The target is a 2'-5' RNA ligase family protein from Variovorax.

Target sequence: MTSLFFALHPDAAAAAQAAELAQRLRAAHGLASLATDPRRLHVTLHHLGAWPELPAGIAIGALQAAASLQGAAFEIRFDGVASFRSRARKHPLVLLGRAPMPALQGFRRDLGAALRLQGLAAEAGEFTPHMTLLRDERLLPEQSVDPIAWMARKFVLLQSLVGERRYVALGHWPLQG

Starting minibinder: MKKVEEAAKKIIEENKEGYTLTIKKRPNHILLIFKGKKETKAFTLYLDEDGKLQIDKLKIPLN

Backbone model:
């Protein structure tokens, strides 16, 4: 079983800050669940689906959609944490931005349009940028945190394989600036 | 991009036989797609933040 998604990675400093924050939240709130492996930290732009085997048409179409885009680098800035309610037993505890990020929203929209031109599924609805720190049965209310920010200078196509600890990067595309 | 273009030429020379080639060239990367009878290979070439050449490879067998 495998899935594909487009994502942004935090830079090394932001990843370290997110990992440290996750541990502080675990301690402060008595959360039993493990923090997300820092190597798996990401902001999802578009999830393309899941299949028993990677479909060639979808993989190549995704590469062509990504290659068709030109975009400037933009800031990602997260200054809040909150739990997202899930139907599952454990709820994602996420970093999110409390102010709008219009460059990220525009880029995500443009990538979605490029994906649709390739015949791929891409949601056009509301997009709430976030980065999952951990999943826990406890729900935490939204609270402010010291900002974690970085410049998104590339976007990536990631493959998730069931049972694998790390994602496989199938492609990287620089953002200008 | 001179490094990227030189690497792309080398990849094309090494892989051209038996494949149909598609090239997508942009200011900051090059995508090469080689479609063959048994597989499709794709290469994305770009410079990272340090100016070092990076090459992403994808190989998908055809059903």
């Amino acid at each position: 079983m495998t899935s594909l998604f487009f994502a942004l990675h935090p830079d090394a400093a932001a990843a370290a800050q997110a990992a440290e924050l996750a541990q502080r939240l675990r301690a402060a709130h008595g959360l039993a669940s493990l923090a997300t492996d820092p190597r798996r930290l990401h902001v999802t732009l578009h999830h393309l689906g899941a299949w028993p085997e990677l479909p060639a048409g979808i993989a190549i179409g995704a590469l062509q959609a990504a290659a068709s885009l030109q975009g400037a680098a933009f800031e990602i800035r997260f200054d809040g944490v909150a739990s997202f309610r899930s139907r599952a037993r454990k709820h994602p505890l996420v970093l999110l931005g409390r102010a709008p990020m219009p460059a990220l929203q525009g880029f995500r929209r443009d990538l979605g349009a490029a994906l649709r031109l390739q015949g791929l599924a891409a949601e056009a609805g509301e997009f709430t940028p976030h980065m999952t720190l951990l999943r826990d049965e406890r729900l935490l209310p939204e609270q402010s945190v010291d900002p974690i920010a970085w410049m998104a200078r590339k976007f990536v196509l990631l493959q998730s394989l069931v049972g694998e600890r790390r994602y496989v990067a199938l492609g990287h595309w620089p953002l200008q600036g | 991009m001179k490094k990227v273009e030189e690497a792309a030429k080398k990849i094309i020379e090494e892989n051209k036989e038996g494949y149909t080639l598609t090239i997508k060239k942009r200011p900051n990367h090059i995508l090469l797609i080689f479609k063959g009878k048994k597989e499709t290979k794709a290469f994305t070439l770009y410079l990272d933040e340090d100016g070092k050449l990076q090459i992403d490879k994808l190989k998908i067998p055809l059903n």

Nothing here was measured, and all structures and effects on binding are computational predictions.

The first mutant of the binder is Asn28Tyr/Ala42Phe/Glu49Asp. Asn28, in a loop, rests on target Pro174 and hydrogen bonds to its backbone, Ala42 grazes target Ile60 and Leu63, and Glu49 lies against target Arg153. The combination is predicted to be very damaging, so the starting design remains the template, the best design so far, on which each mutant is built. No reliable complex emerges. Two new aromatic rings may crowd the interface, but the three effects cannot be separated.

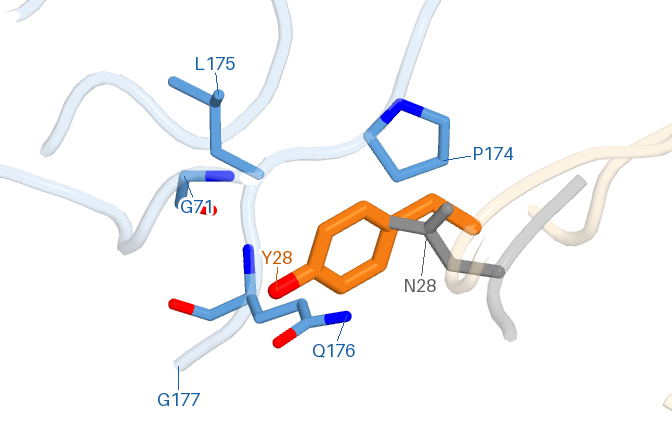
Asn28Tyr on the template's pose near target Pro174 and Gln176, with the old side chain gray, the new one orange and target residues blue. Only one of the repeated predictions is pictured each time, with dashes for its possible hydrogen bonds; the text goes by what most predictions agree on, which may be fewer bonds.

Arg26His/Leu31Met/Asp56Ile alters three strands. Arg26 hydrogen bonds to the backbone of target Ala67, and Leu31 sits against target Leu63, Gln64 and Ala67. Asp56 contacts target Gly171 and His172, hydrogen bonding to both the backbone and the side chain of the latter. These changes are expected to hurt badly, and the binder's placement becomes uncertain. Isoleucine has no polar side chain to offer His172, which is one possible cause.

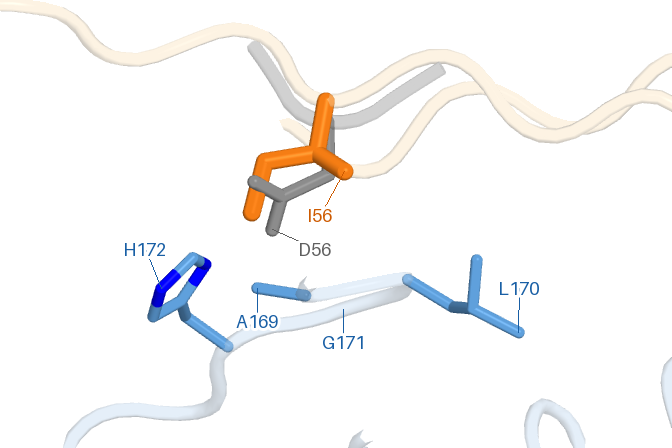
Asp56Ile on the template's pose, beside target Gly171 and His172.

In Lys24Arg/Arg26His/Ile33Met, Arg26 is again replaced, along with Lys24, which brushes target Gln64, and Ile33, which covers target Ile60 and Gln64. The prediction is strongly damaging, with no dependable pose. Histidine may be too short to reach the backbone as arginine does, or flexible methionine may fit less well than isoleucine.

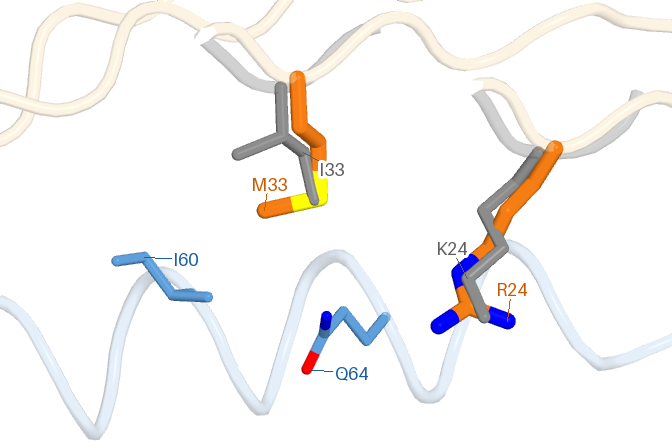
Ile33Met and Lys24Arg with target Ile60 and Gln64.

Next comes Lys24Ile/His29Asn/Lys59Ile. Lys24 has only its light touch on target Gln64, His29 on the second strand lies against target Ala67 and Trp173, and Lys59 has no lasting target contact. This mutant is expected to help greatly and becomes the template. Ile24 now rests on Gln64, while Asn29 gives up Trp173 but keeps Ala67 and adds a hydrogen bond to its backbone. Ile59 makes no steady contact. A compact amide and a branched nonpolar side chain plausibly suit this target helix, though neither is tested alone.

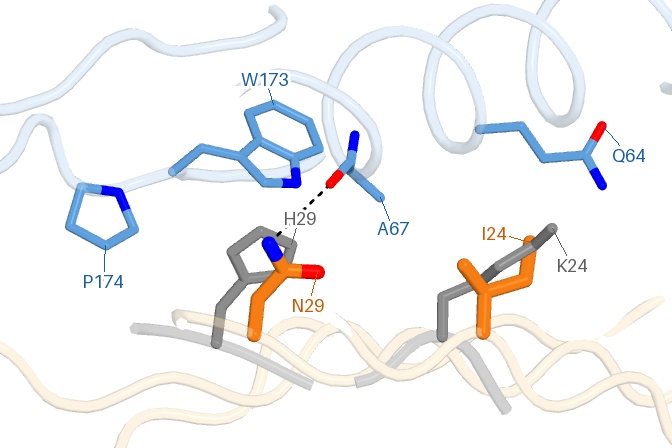
His29Asn and Lys24Ile with target Gln64, Ala67 and Trp173.

Thr40Val swaps a hydroxyl for a methyl group on the third strand, where Thr40 meets target Ile60. It is predicted to be highly damaging, and no credible complex forms. Valine has nearly the same shape and should suit a nonpolar neighbor, so the contacts do not explain this result.

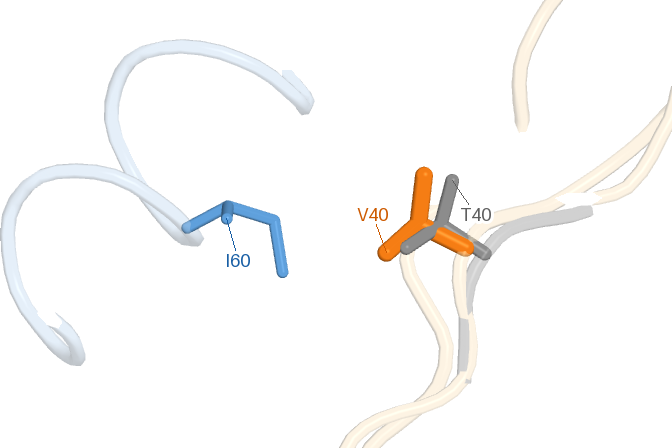
Thr40Val on the template's pose, next to target Ile60.

Tyr46, on the same strand, lies against target His172 and Pro174. The change Tyr46Lys is expected to hurt severely, leaving the binding mode unresolved. Aromatic rings pack well against histidine and proline, and a flexible, charged lysine probably cannot replace that flat surface.

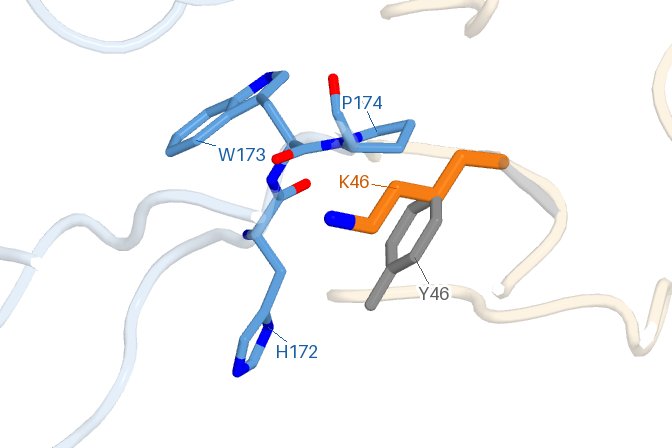
Tyr46Lys on the template's pose, with target His172, Trp173 and Pro174.

Thr40Lys/Glu49Ala/Asp56Glu changes the binder residues that touch target Ile60, Arg153 and the Gly171–His172 pair, respectively. The set is predicted to be very damaging and gives no trustworthy pose. Glutamate keeps the charge at position 56, but its extra length could misalign the hydrogen bonds. A charge beside the target's Ile60, or the lost acid near Arg153, could matter as much.

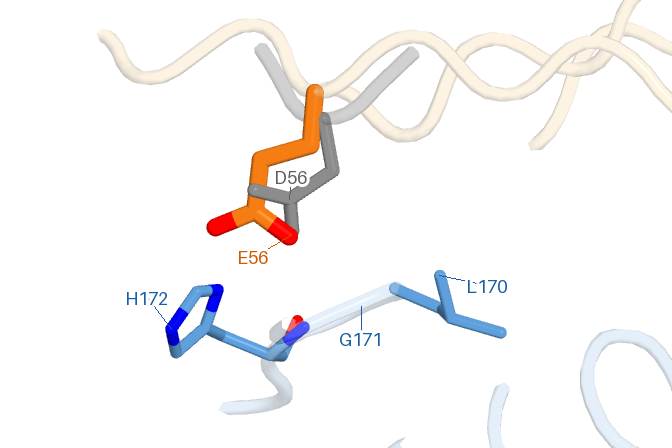
Asp56Glu on the template's pose, beside target Leu170, Gly171 and His172.

Leu62His affects a loop residue near the binder's C terminus that only skims target Ala56. It is predicted to be tolerated, with about the same standing as the template, and is not carried forward. His62 has no persistent target contact, suggesting that this position contributes little.

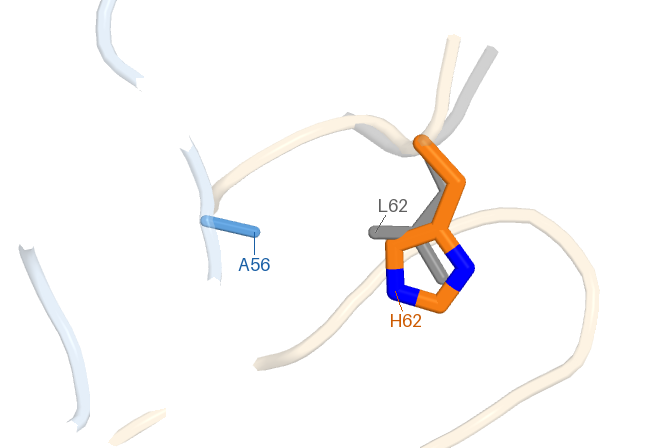
Leu62His near target Ala56.

Asn29Gln/Leu31Asp/Glu49Ala involves Asn29, bonded to the backbone of target Ala67, Leu31, seated on target Leu63, Gln64 and Ala67, and Glu49, next to target Arg153. A large damaging effect is predicted, without a convincing complex. Burying aspartate against a mostly nonpolar patch would be costly, and the longer glutamine may also miss the backbone bond.

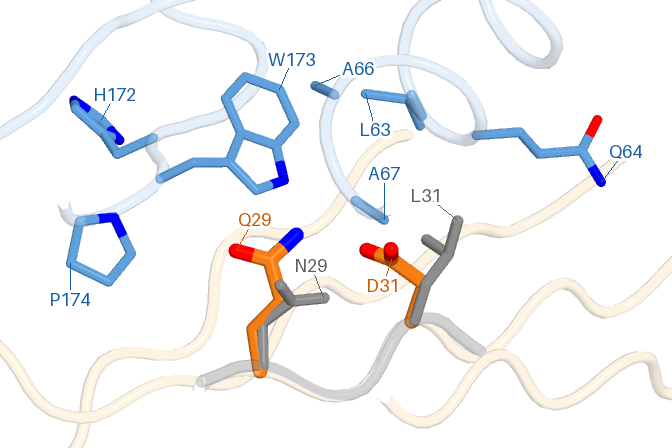
Asn29Gln and Leu31Asp on the template's pose, with target Leu63, Gln64, Ala67 and Trp173.

With Glu49Leu/Asp56Leu/Leu62Val, two binder acids become nonpolar, one facing target Arg153 and the other bonded to target His172, and the residue skimming target Ala56 shrinks. This is expected to hurt considerably, and the pose is unreliable. Since position 62 accepted histidine, the lost acids are the likelier cause.

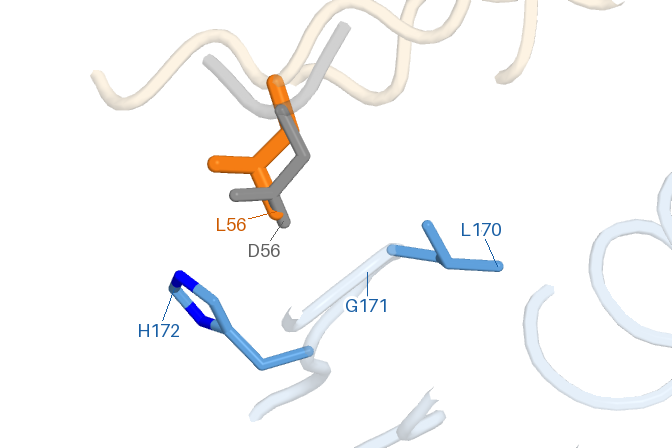
Asp56Leu with target Leu170, Gly171 and His172.

Thr44Ile/Glu49Lys/Asp56Met replaces the same two acids together with Thr44, which leans on target Trp173. The mutant is predicted to be severely damaging, and its docking is ill defined. Lysine could repel Arg153 and methionine cannot reproduce aspartate's hydrogen bonds, so little can be concluded about position 44.

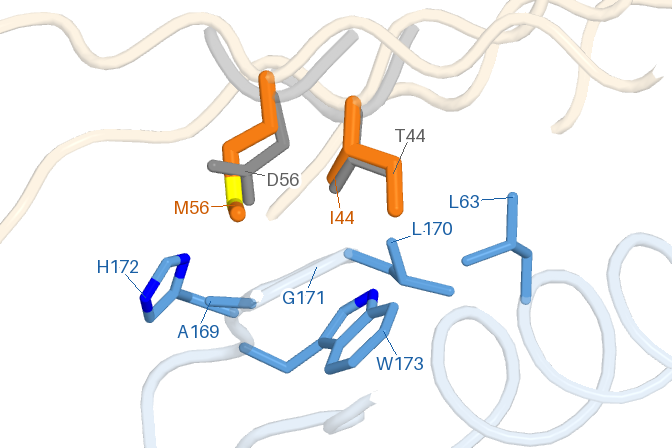
Asp56Met and Thr44Ile on the template's pose, with target Gly171, His172 and Trp173.

Leu31Lys is a single change at the residue covering target Leu63, Gln64 and Ala67. It is expected to hurt a great deal, and the binder finds no clear placement. The likely cost is a charge on a nonpolar helix face. Shape may count too, although the earlier methionine at this position came with other changes.

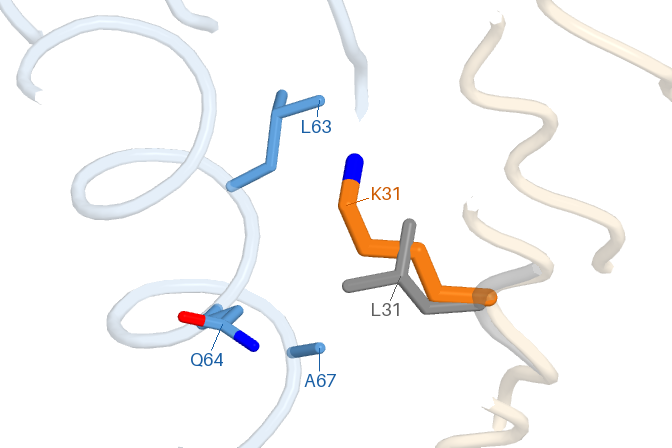
Leu31Lys on the template's pose, facing target Leu63, Gln64 and Ala67.

The next mutant is Arg26Phe/Pro27Gly/Ile60Met. In the present template, Arg26 touches target Ser68 and hydrogen bonds to its backbone, Pro27 rests on target Gln70, and the binder's Ile60 contacts target Ala56 and Ile60. The changes are predicted to be strongly damaging, with no well-supported complex. Phenylalanine cannot make arginine's bond and glycine may loosen the loop, while methionine's share is unknown.

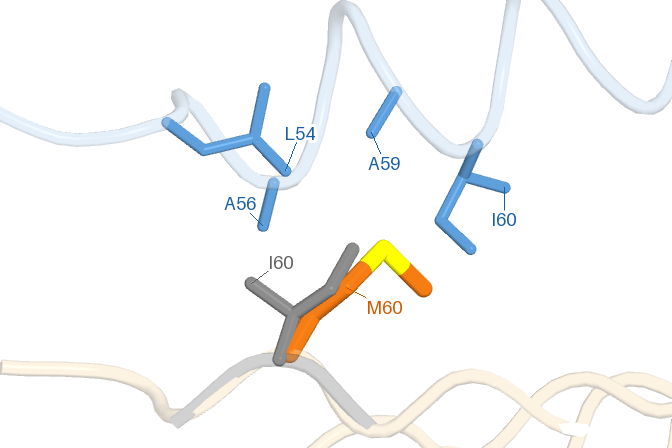
Binder Ile60Met on the template's pose, near target Ala56, Ala59 and Ile60.

Lys35Tyr/Gln54Lys/Pro61Lys changes three strand residues that have no steady contact with the target. It is predicted to be advantageous, and all three changes enter the template. Tyr35 lightly touches target Ile60 and Gln64, neither new lysine holds a contact, and the unchanged Glu49 gains a salt bridge with target Arg153. The tyrosine may extend the covered surface, or removing proline may steady the last strand, but no single change can be credited.

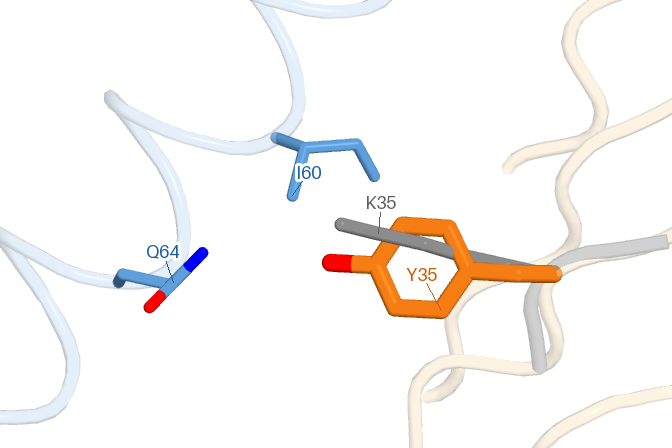
Lys35Tyr with target Ile60 and Gln64.

In Ile33Asn/Ala42Leu/Asp56His, the original residues cover target Ile60 and Gln64, graze target Ile60 and Leu63, and bond to target His172, respectively. Together the changes are expected to hurt substantially, and no pose can be trusted. Lost nonpolar contact at 33, crowding at 42 and altered hydrogen bonding at 56 are all plausible causes.

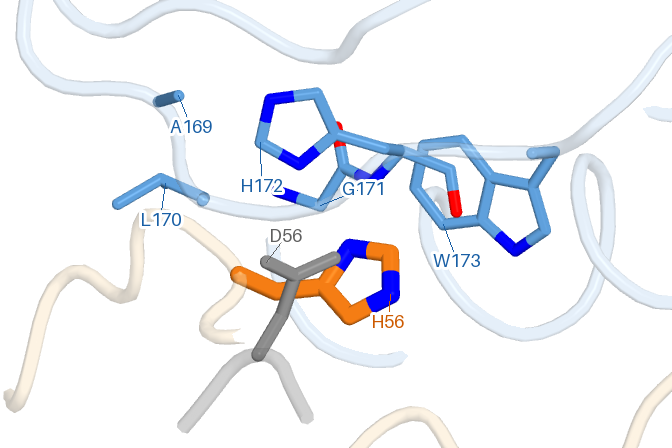
Asp56His on the template's pose, with target Gly171, His172 and Trp173.

Val4Ala lies in the binder's first helix, where valine has no lasting contact with the target. The change is expected to help and is kept in the template. Ala4 makes no steady contact either, so the interface offers no explanation. Alanine favors helices more than valine does and may stabilize the binder's own fold.

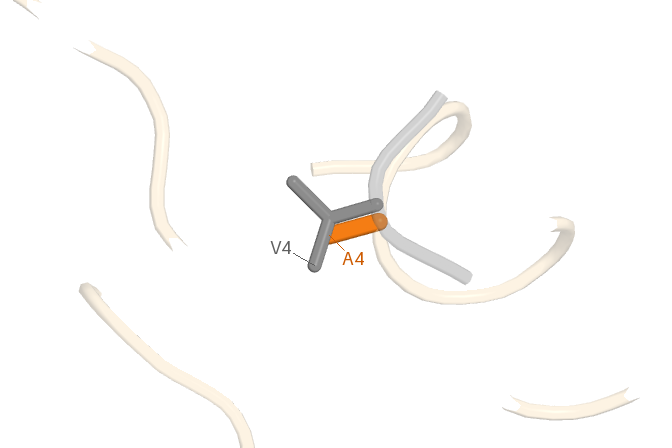
Val4Ala, with no target residue close enough to be drawn.

Leu31Ser/Leu47His/Ile60Val alters the leucine on target Leu63, Gln64 and Ala67, a second leucine just touching target Pro174, and the isoleucine on target Ala56. The predicted effect is very damaging, and the complex is no longer well defined. Serine and valine both remove nonpolar surface, and the sensitivity already seen at position 31 makes serine a reasonable suspect.

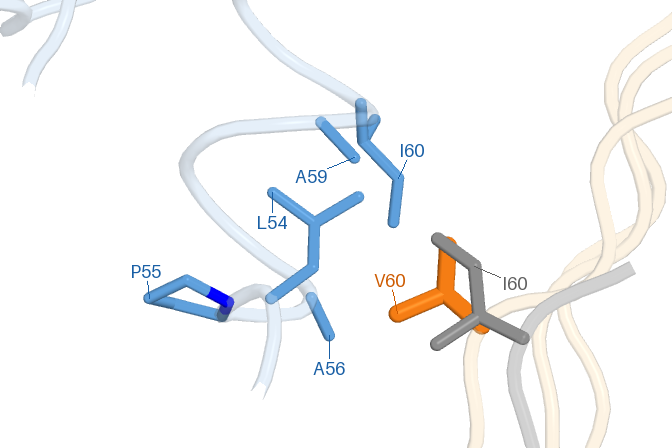
Binder Ile60Val near target Ala56, Ala59 and Ile60.

Ile33Trp enlarges the second-strand residue lying on target Ile60 and Gln64. It is predicted to be highly damaging and yields no reliable pose. The indole ring may not fit against the helix. The unfavorable mutants containing methionine or asparagine here are also consistent with a need for isoleucine's compact, branched shape.

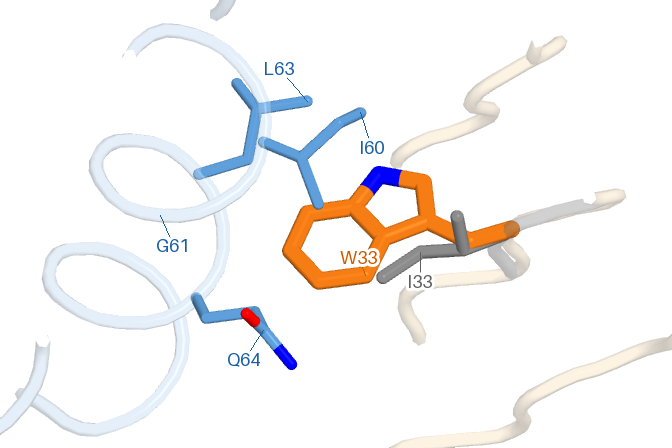
Ile33Trp on the template's pose, with target Ile60, Leu63 and Gln64.

The best design overall carries Val4Ala/Lys24Ile/His29Asn/Lys35Tyr/Gln54Lys/Lys59Ile/Pro61Lys. It is predicted to be far better than the starting design, and its interface is modeled with confidence.

Final sequence: MKKAEEAAKKIIEENKEGYTLTIIKRPNNILLIFYGKKETKAFTLYLDEDGKLKIDKLIIKLN

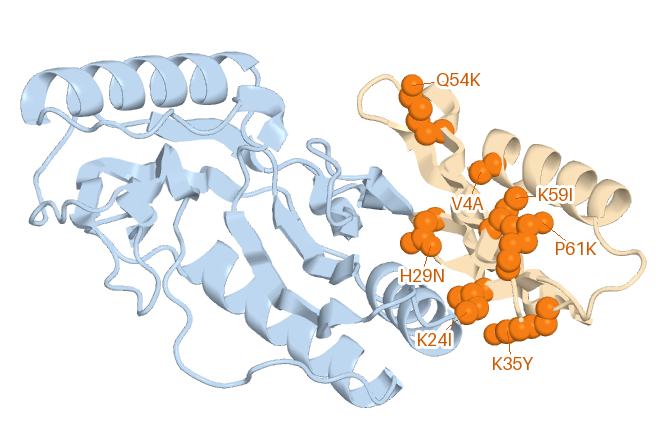
The final complex, with the target pale blue, the binder pale orange and side chains that differ from the start as orange spheres.

The predictions favor a binder sheet that spans the target's helix from Ala56 to Ala67 and its strand from Leu170 to Pro174. Along the helix, they favor medium-sized branched side chains, with binder Leu31 on target Leu63, Gln64 and Ala67, binder Ile33 and Thr40 on target Ile60, and binder Ile60 on target Ala56. At the helix end, small amides reach the target's backbone, Asn29 at Ala67 and Asn28 at Leu69, while binder Pro27 rests on target Gln70.

Along the target strand, the favored design has an aromatic Tyr46 against His172 and Pro174, a short acidic Asp56 hydrogen bonded to His172, Thr44 on Trp173 and Leu58 on Leu170. Binder Glu49 supplies an acid beside target Arg153. Every mutant that replaces either acid fares much worse, although always alongside other changes.

The clearest things to avoid, each predicted to be damaging on its own, are lysine at binder position 31 or 46, tryptophan at 33 and even valine at 40. The predicted gains leave those residues intact and come from the mutant that adds a backbone hydrogen bond at position 29 and from changes at or beyond the edge of the interface.